The target is a DUF6378 domain-containing protein from Pseudomonadaceae. The site is largely helical, with a stretch of small and hydrophobic side chains, a loop bearing arginine and proline, and a charged patch later in the chain.

Target sequence: MRAPDFLKAGLGHMQDRAVTYDKPQGERSMGMTVALANVLLAEKLREPLSEEDGWNFMELLKLVRSKQGEFKADNYEDRAAYAGLAGEAAFDERGPKAADQDCIFIEAAPPAGGRS

The starting binder is an antibody Fv: VH: QVQLTESGPGLVAPSQSLSITCTVSGFRSLSGYYHWVRQPPGKGLEWLVVIIQADLAFYNSALKSRLSISKDNSKSQVFLKMNSLQTDDTAMYYCAREGRNYYWGQGTTLTVSS VL: DIELTQSPATLSVTPGDSVSLSCRASQSVDDKVHWYQQKSHESPRLLIKYASELESGIPSRFSGSGSGTDFTLSINSVETEDFGMYFCQQSYTLRRTFGGGTKLEIK

The two are predicted to dock like this:
Amino acid sequence: MRAPDFLKAGLGHMQDRAVTYDKPQGERSMGMTVALANVLLAEKLREPLSEEDGWNFMELLKLVRSKQGEFKADNYEDRAAYAGLAGEAAFDERGPKAADQDCIFIEAAPPAGGRS
Amino acid sequence: QVQLTESGPGLVAPSQSLSITCTVSGFRSLSGYYHWVRQPPGKGLEWLVVIIQADLAFYNSALKSRLSISKDNSKSQVFLKMNSLQTDDTAMYYCAREGRNYYWGQGTTLTVSS
Amino acid sequence: DIELTQSPATLSVTPGDSVSLSCRASQSVDDKVHWYQQKSHESPRLLIKYASELESGIPSRFSGSGSGTDFTLSINSVETEDFGMYFCQQSYTLRRTFGGGTKLEIK
């Protein structure tokens, strides 16, 4: 397998799981997973977990498994899918709005001080 | 650019029900935690409810029997319903979003009067 | 539910004074206390999160301290714009609670 093959397989796994586990309106099952984790761990967590955190945790699980036993391609294919899902969650939370797409993004210096 | 705007009936009679809407602009989706907080005239802030991921909700213990919260992601709206209104429910009602940043609406006034 | 007790209820000061506002929790809430300012006819404004972390855009004359049950908001050299209500709020439980507030007023 070459590098693109792992990405293509990861896409296929993500799509198969979406058909099986996601709500009809596209809500990922990770939403309920992190909601329950936030309830269970409320007193231990400083800040609530995001869906991005949930997908990153799944990446770590596959990373650990990739170092155990024989080579299994799904350990890498699933990490690729989880990275994409983490990116989607992050984009939904803090990505630019559609109206902002028309603005030229120029890297700017940070503000000098506070705001008011 | 993020804005939360509350809207409601303004004046209602006792024993009726309230429905207040928080319209959220500036986000692609209703991510984060959404709270309702009220403030009676001249008094402090009273936390009412939060809705978290997967529409799980947690209510002020004293008011739970009269409150419900829901949201509609497609409309970018969060809803508060409150039953059996009394005159001491007269207050400013705020929605707030808890996430990477904190946002508050301007509030909407509810007066419960005969 | 976790009760937050703020003291004093009212604090009368002259601009330039330094002040401290107290918030006490009925049980340990670790560092999960947040401070809000509310001026007349305005929505609450977050000043300090997690006991001591200054929110972006808030003047450095504001600071917070404490953990467990006892928390303090300090204002070094009060300015005329600082007069108003101050509330503490805990996020240790999903059911949040606010303190009763401290009114900072001109003497």

Numbering runs sequentially along each chain, rather than by an antibody scheme. Binder residues are marked VH or VL, and unmarked residues belong to the target. All structures and binding effects here are predicted, not measured. Each step is compared with the baseline, the best design so far.

## Step 1: VL Y92Q

Swapping VL Y92Q is predicted to improve binding. This CDR-L3 position packs against Glu43 before and after, so the contacts offer no clear explanation, though a flexible amide may suit an acidic neighbor better than a bulky ring. VL Gln92 joins the baseline.

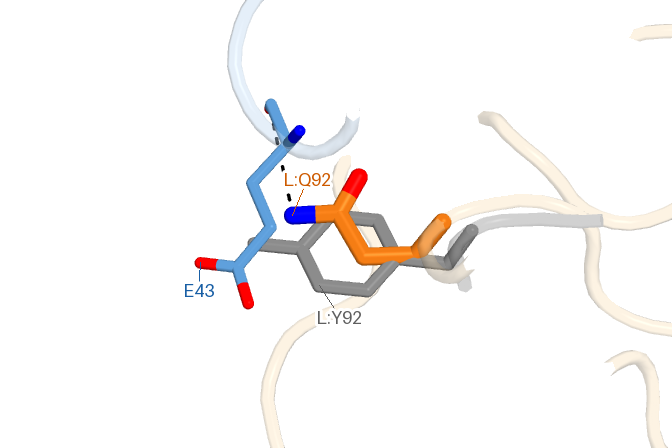
VL Y92Q beside Glu43, with the old side chain gray, the new one orange and target residues blue. Dashes in these pictures mark polar contacts in a single prediction; the text goes by what most predictions agree on, which may be fewer bonds.

## Step 2: VL D31Y and E53Y

With VL D31Y and E53Y, the design ranks far worse. VL Asp31 in CDR-L1 and VL Glu53 in CDR-L2 each form a salt bridge with Arg46 in the baseline, whereas the variant cannot be placed reliably. Removing both negative charges probably costs an anchor, so the acids stay.

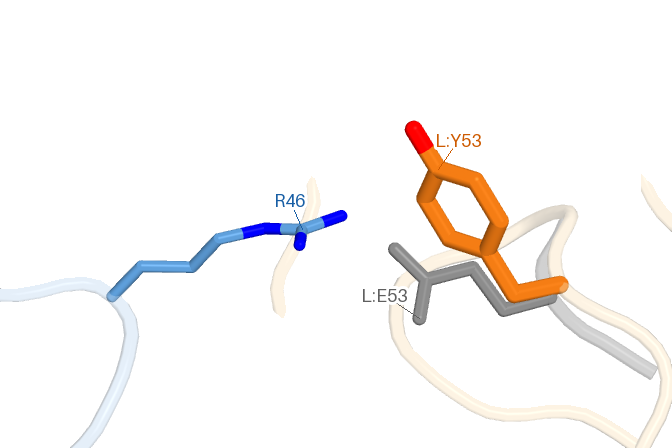
VL E53Y near Arg46, with the variant laid onto the earlier pose.

## Step 3: VL D31E and Q92H

Together, VL D31E and Q92H are predicted to strengthen binding. VL His92 still rests against Glu43, while VL Glu31 keeps the charge but trades the salt bridge for a glancing contact with Arg46. Elsewhere, VH Arg28 gains packing against Gly95 and Pro96. Neither swap can be credited alone, and both carry forward.

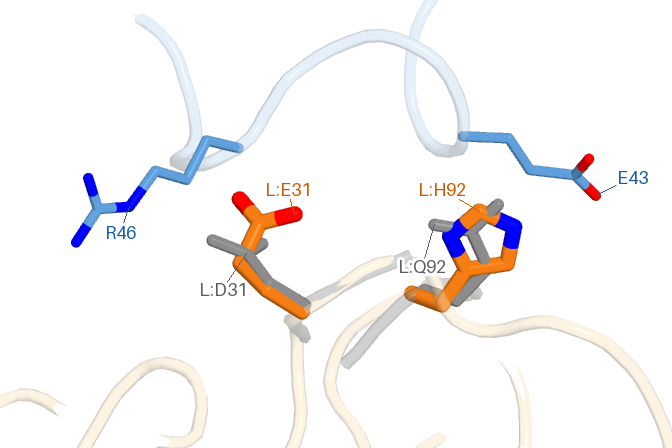
VL Q92H and D31E with Glu43 and Arg46.

## Step 4: VH Q53F and VL K32E

The pairing of VH Q53F and VL K32E ranks far worse, and yields no dependable pose. In the baseline, VH Gln53 of CDR-H2 packs on Val34 and Ala35 and hydrogen-bonds to Asn38 and the Leu49 backbone. VL Lys32 of CDR-L1 bonds to the backbone of Glu43 and Leu45 and lies against Arg46.

Phenylalanine's ring cannot replace those bonds, and glutamate cannot donate to backbone carbonyls as lysine does. Either loss could be responsible, and both swaps are dropped.

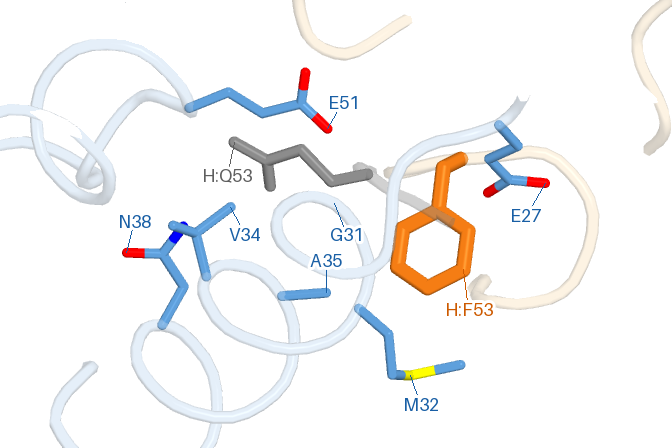
VH Q53F laid onto the earlier pose, near Gly31, Val34, Ala35 and Asn38.

## Step 5: VH Y33W and G99H

VH Y33W plus G99H is predicted to improve binding. In CDR-H1, VH Trp33 gives up the tyrosine's hydrogen bond to Asn38 and spreads its broader ring across Asn38 and Pro48. In CDR-H3, VH His99 packs on Glu93, where glycine had no lasting contact.

VH Ser31 and VH Arg97 gain hydrogen bonds to the backbone of Asp92 and Glu93, respectively, and VH Gln53 meets Gly31. VH Arg28 loses its recent packing, and VL Tyr50 leaves Glu47. The larger side chains may fill the interface better, and the pair enters the baseline.

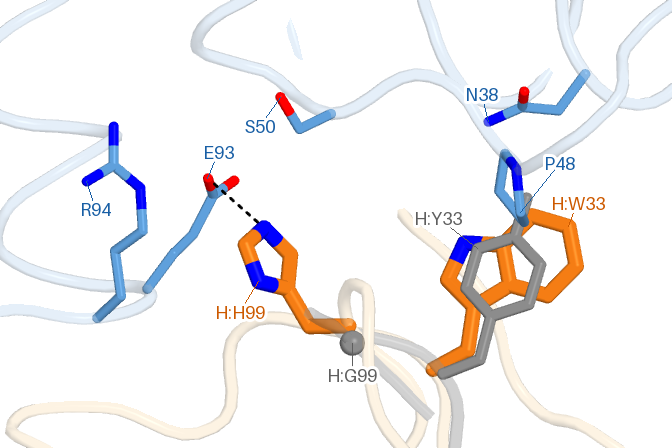
VH Y33W and G99H near Asn38, Pro48 and Glu93, with the old binder laid onto the new pose.

## Step 6: VH F27Y and Y102T

Combining VH F27Y and Y102T leaves predicted binding about the same. VH Phe27 in CDR-H1 only grazes Glu93, while tyrosine packs on Glu93 and Arg94. VH position 102 in CDR-H3 has no steady contact either way. The extra packing brings no evident gain, and the baseline stands.

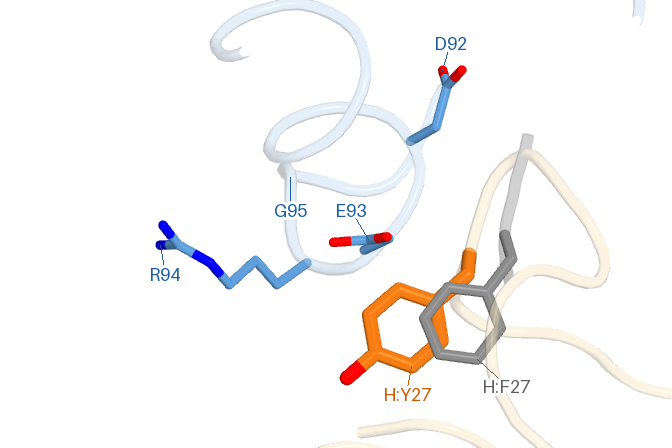
VH F27Y beside Glu93 and Arg94.

## Step 7: VH W33Y and R100I

VH W33Y with R100I is predicted to weaken binding. VH Tyr33 keeps Pro48 but loses Asn38. In CDR-H3, VH Ile100 removes a close pairing of positive charges with Arg94, but also the packing against it.

VL Tyr50 regains Glu47, while the contacts that VH Ser31, Gln53 and Arg97 gained in step 5 disappear. Lost packing may outweigh any relief from repulsion. Neither swap is kept.

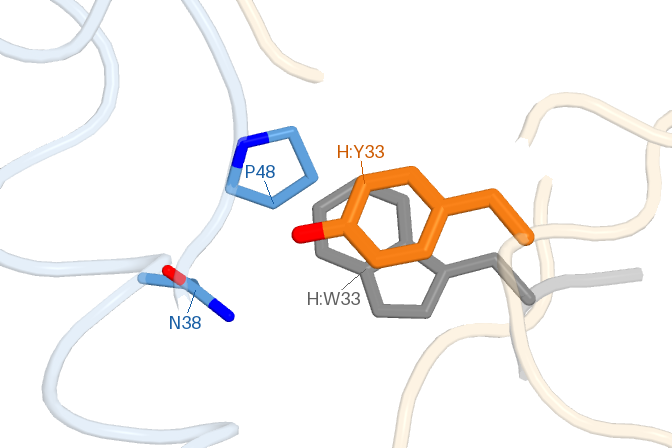
VH W33Y with Asn38 and Pro48.

## Step 8: VH F27Y and S29N

Little changes in the ranking with VH F27Y and S29N. VH Tyr27 packs on Glu93, and nearby VH Asn29 packs against and hydrogen-bonds to Asp92, which serine only brushes. Such polar contacts may merely replace ones with water. The baseline is unchanged.

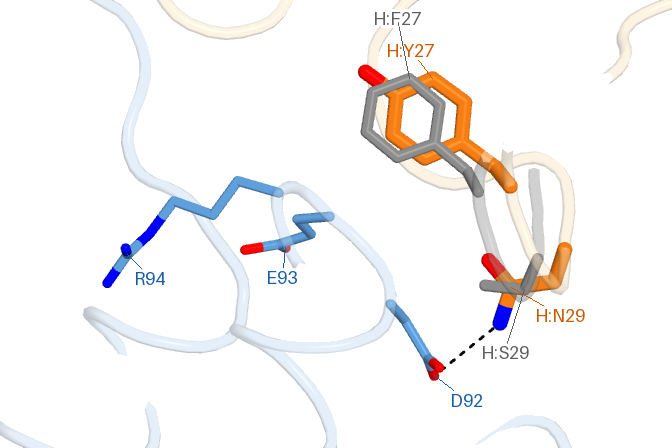
VH F27Y and S29N near Asp92, Glu93 and Arg94.

## Step 9: VH Y102T

On its own, VH Y102T ranks about level with the baseline. Neither side chain steadily touches the target, which probably explains the indifference. The tyrosine stays.

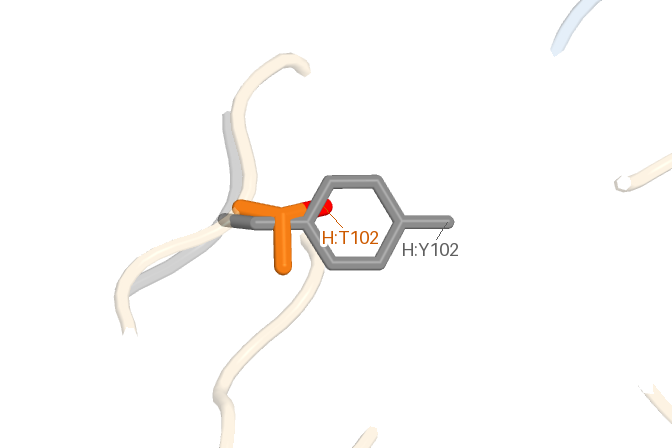
VH Y102T, with no target residue close enough to draw.

## Step 10: VH F27Y and L56I

VH F27Y and L56I have no clear effect on predicted binding. VH Tyr27 again meets Glu93 and Arg94. In CDR-H2, VH Ile56 packs on Met32 where leucine packs on Ala35, apparently an even trade of hydrophobic contacts. Neither is adopted.

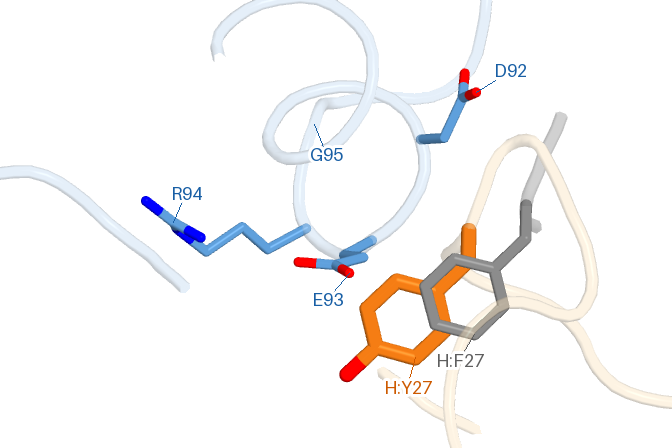
VH F27Y near Asp92, Glu93 and Arg94.

## Step 11: VH S29N and L56I

The design carrying VH S29N and L56I ranks much like the baseline. VH Asn29 again bonds to Asp92, and VH Ile56 shifts the packing from Ala35 to Met32. This helix face seems to accept either aliphatic shape, and the baseline holds.

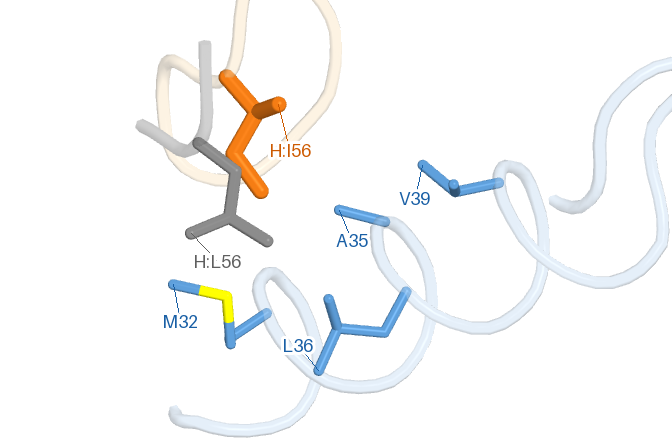
VH L56I beside Met32, Ala35, Leu36 and Val39.

## Step 12: VH F27Y

Alone, VH F27Y is predicted to be roughly neutral and is not kept. Tyrosine now only grazes Glu93, as phenylalanine does. VH Ser31 loses its bond to the Asp92 backbone, suggesting that this bond is not decisive by itself.

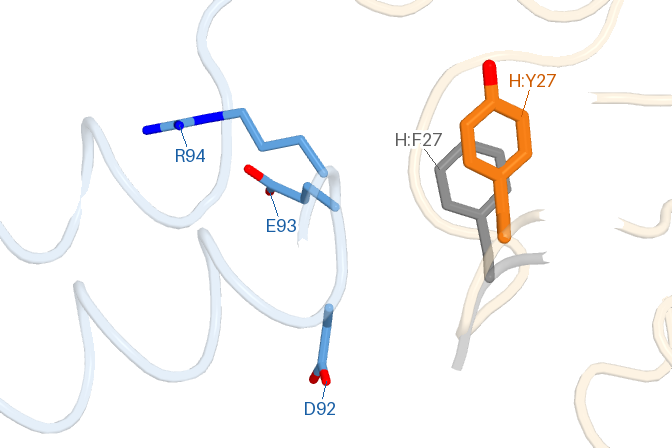
VH F27Y with Asp92, Glu93 and Arg94.

## Step 13: VH G26P and VL Y50Q

Swapping in VH G26P and VL Y50Q leaves the ranking about where it was. VH Pro26 in CDR-H1 turns a faint touch on Lys97 into packing, and VH Arg28 gains a bond to the Gly95 backbone. In CDR-L2, VL Gln50 packs on Arg46 and bonds to its backbone just as tyrosine does, so a ring seems optional. The baseline remains.

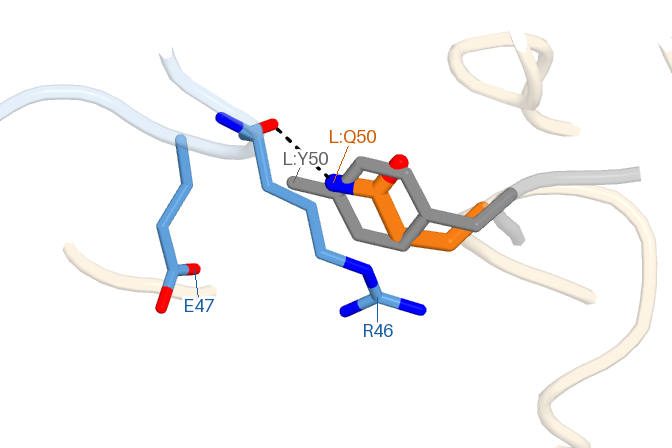
VL Y50Q beside Arg46 and Glu47.

## Step 14: VL Y50H

VL Y50H also ranks about the same. Histidine preserves both interactions with Arg46 and adds packing on Glu47. All three side chains seen here can donate a hydrogen bond, which may be why they are interchangeable. VL Tyr50 stays.

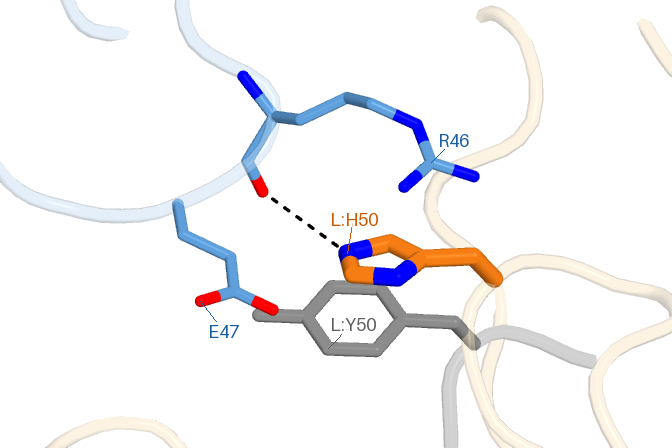
VL Y50H beside Arg46 and Glu47.

## Step 15: VL E55V and T93G

Predicted binding hardly moves with VL E55V and T93G. VL position 55 in CDR-L2 makes no lasting contact before or after. In CDR-L3, VL Thr93 skims Glu43, and glycine skims Ala42 and Glu43. Both positions appear peripheral, and neither swap carries forward.

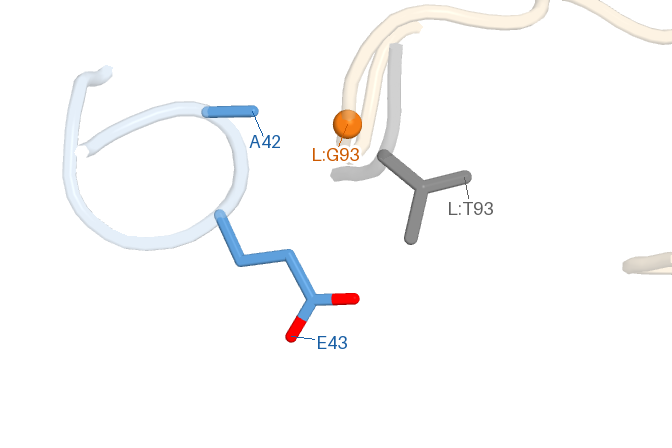
VL T93G near Ala42 and Glu43.

## Step 16: VH S29N

By itself, VH S29N makes no clear difference to the ranking. Asparagine lies closer against Asp92 than serine does, but the hydrogen bond from steps 8 and 11 is absent, suggesting it is fragile. The serine is retained.

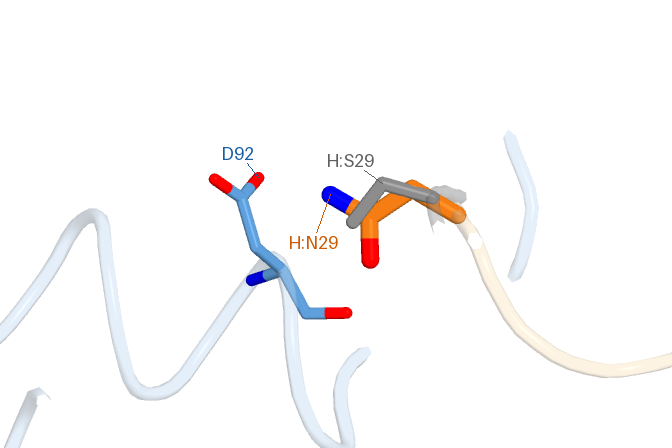
VH S29N next to Asp92.

## Step 17: VH W33R and Y103G

VH W33R with Y103G is predicted to impair binding. VH Arg33 holds Pro48 but loses Asn38, and VH position 103 in CDR-H3 has no steady contact either way. VL Glu31 gains packing on Arg46 and VL Tyr50 a bond to Glu47, but the same VH contacts vanish as in step 7.

That repeat suggests tryptophan helps seat VH, although glycine could also loosen CDR-H3. Both swaps are dropped.

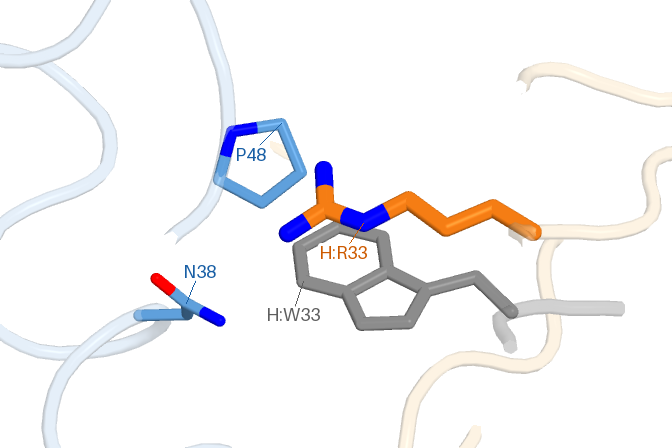
VH W33R with Asn38 and Pro48.

## What the target wants

The best design comes from step 5 and carries VH Y33W and G99H with VL D31E and Y92H. It ranks far better than the start, and its predicted interface is moderately confident.

Final sequence: VH: QVQLTESGPGLVAPSQSLSITCTVSGFRSLSGWYHWVRQPPGKGLEWLVVIIQADLAFYNSALKSRLSISKDNSKSQVFLKMNSLQTDDTAMYYCAREHRNYYWGQGTTLTVSS VL: DIELTQSPATLSVTPGDSVSLSCRASQSVDEKVHWYQQKSHESPRLLIKYASELESGIPSRFSGSGSGTDFTLSINSVETEDFGMYFCQQSHTLRRTFGGGTKLEIK

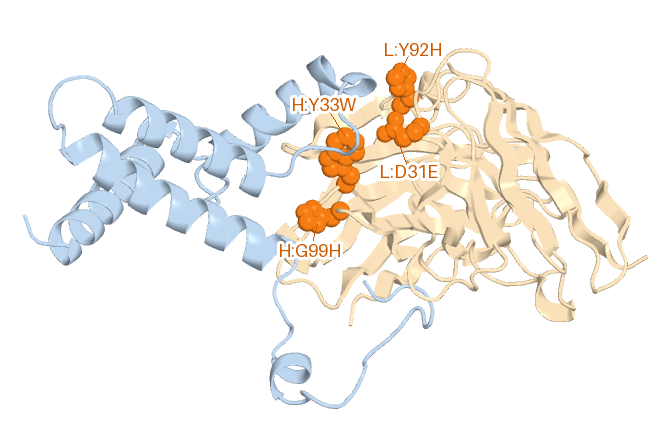
The final complex, with the target pale blue, the binder pale orange and side chains changed from the start as orange spheres.

The predictions favor acids at VL 31 and 53, both of which form salt bridges with Arg46 in the final model. They favor hydrogen-bond donors for the backbone nearby: lysine at VL 32, and tyrosine, histidine or glutamine at VL 50. Against Glu43, glutamine at VL 92 outranks tyrosine, and the best design uses histidine.

Along the Met32 to Val39 helix face, the favored design sets hydrophobic side chains at VH 52, 54, 56 and 58 and VL 94, with VH Gln53 bonding to Asn38. It covers Asn38 and Pro48 with VH Trp33, meets Glu93 with VH His99, and holds Phe91 and Pro96 with VH Arg28. The evidence for VH Trp33 and His99 comes only from paired swaps.

The predictions argue against replacing both acids at Arg46, changing VH Gln53 and VL Lys32 together, or giving up VH Trp33 alongside CDR-H3 changes. Extra contacts from VH 26, 27 and 29 bring no clear predicted gain.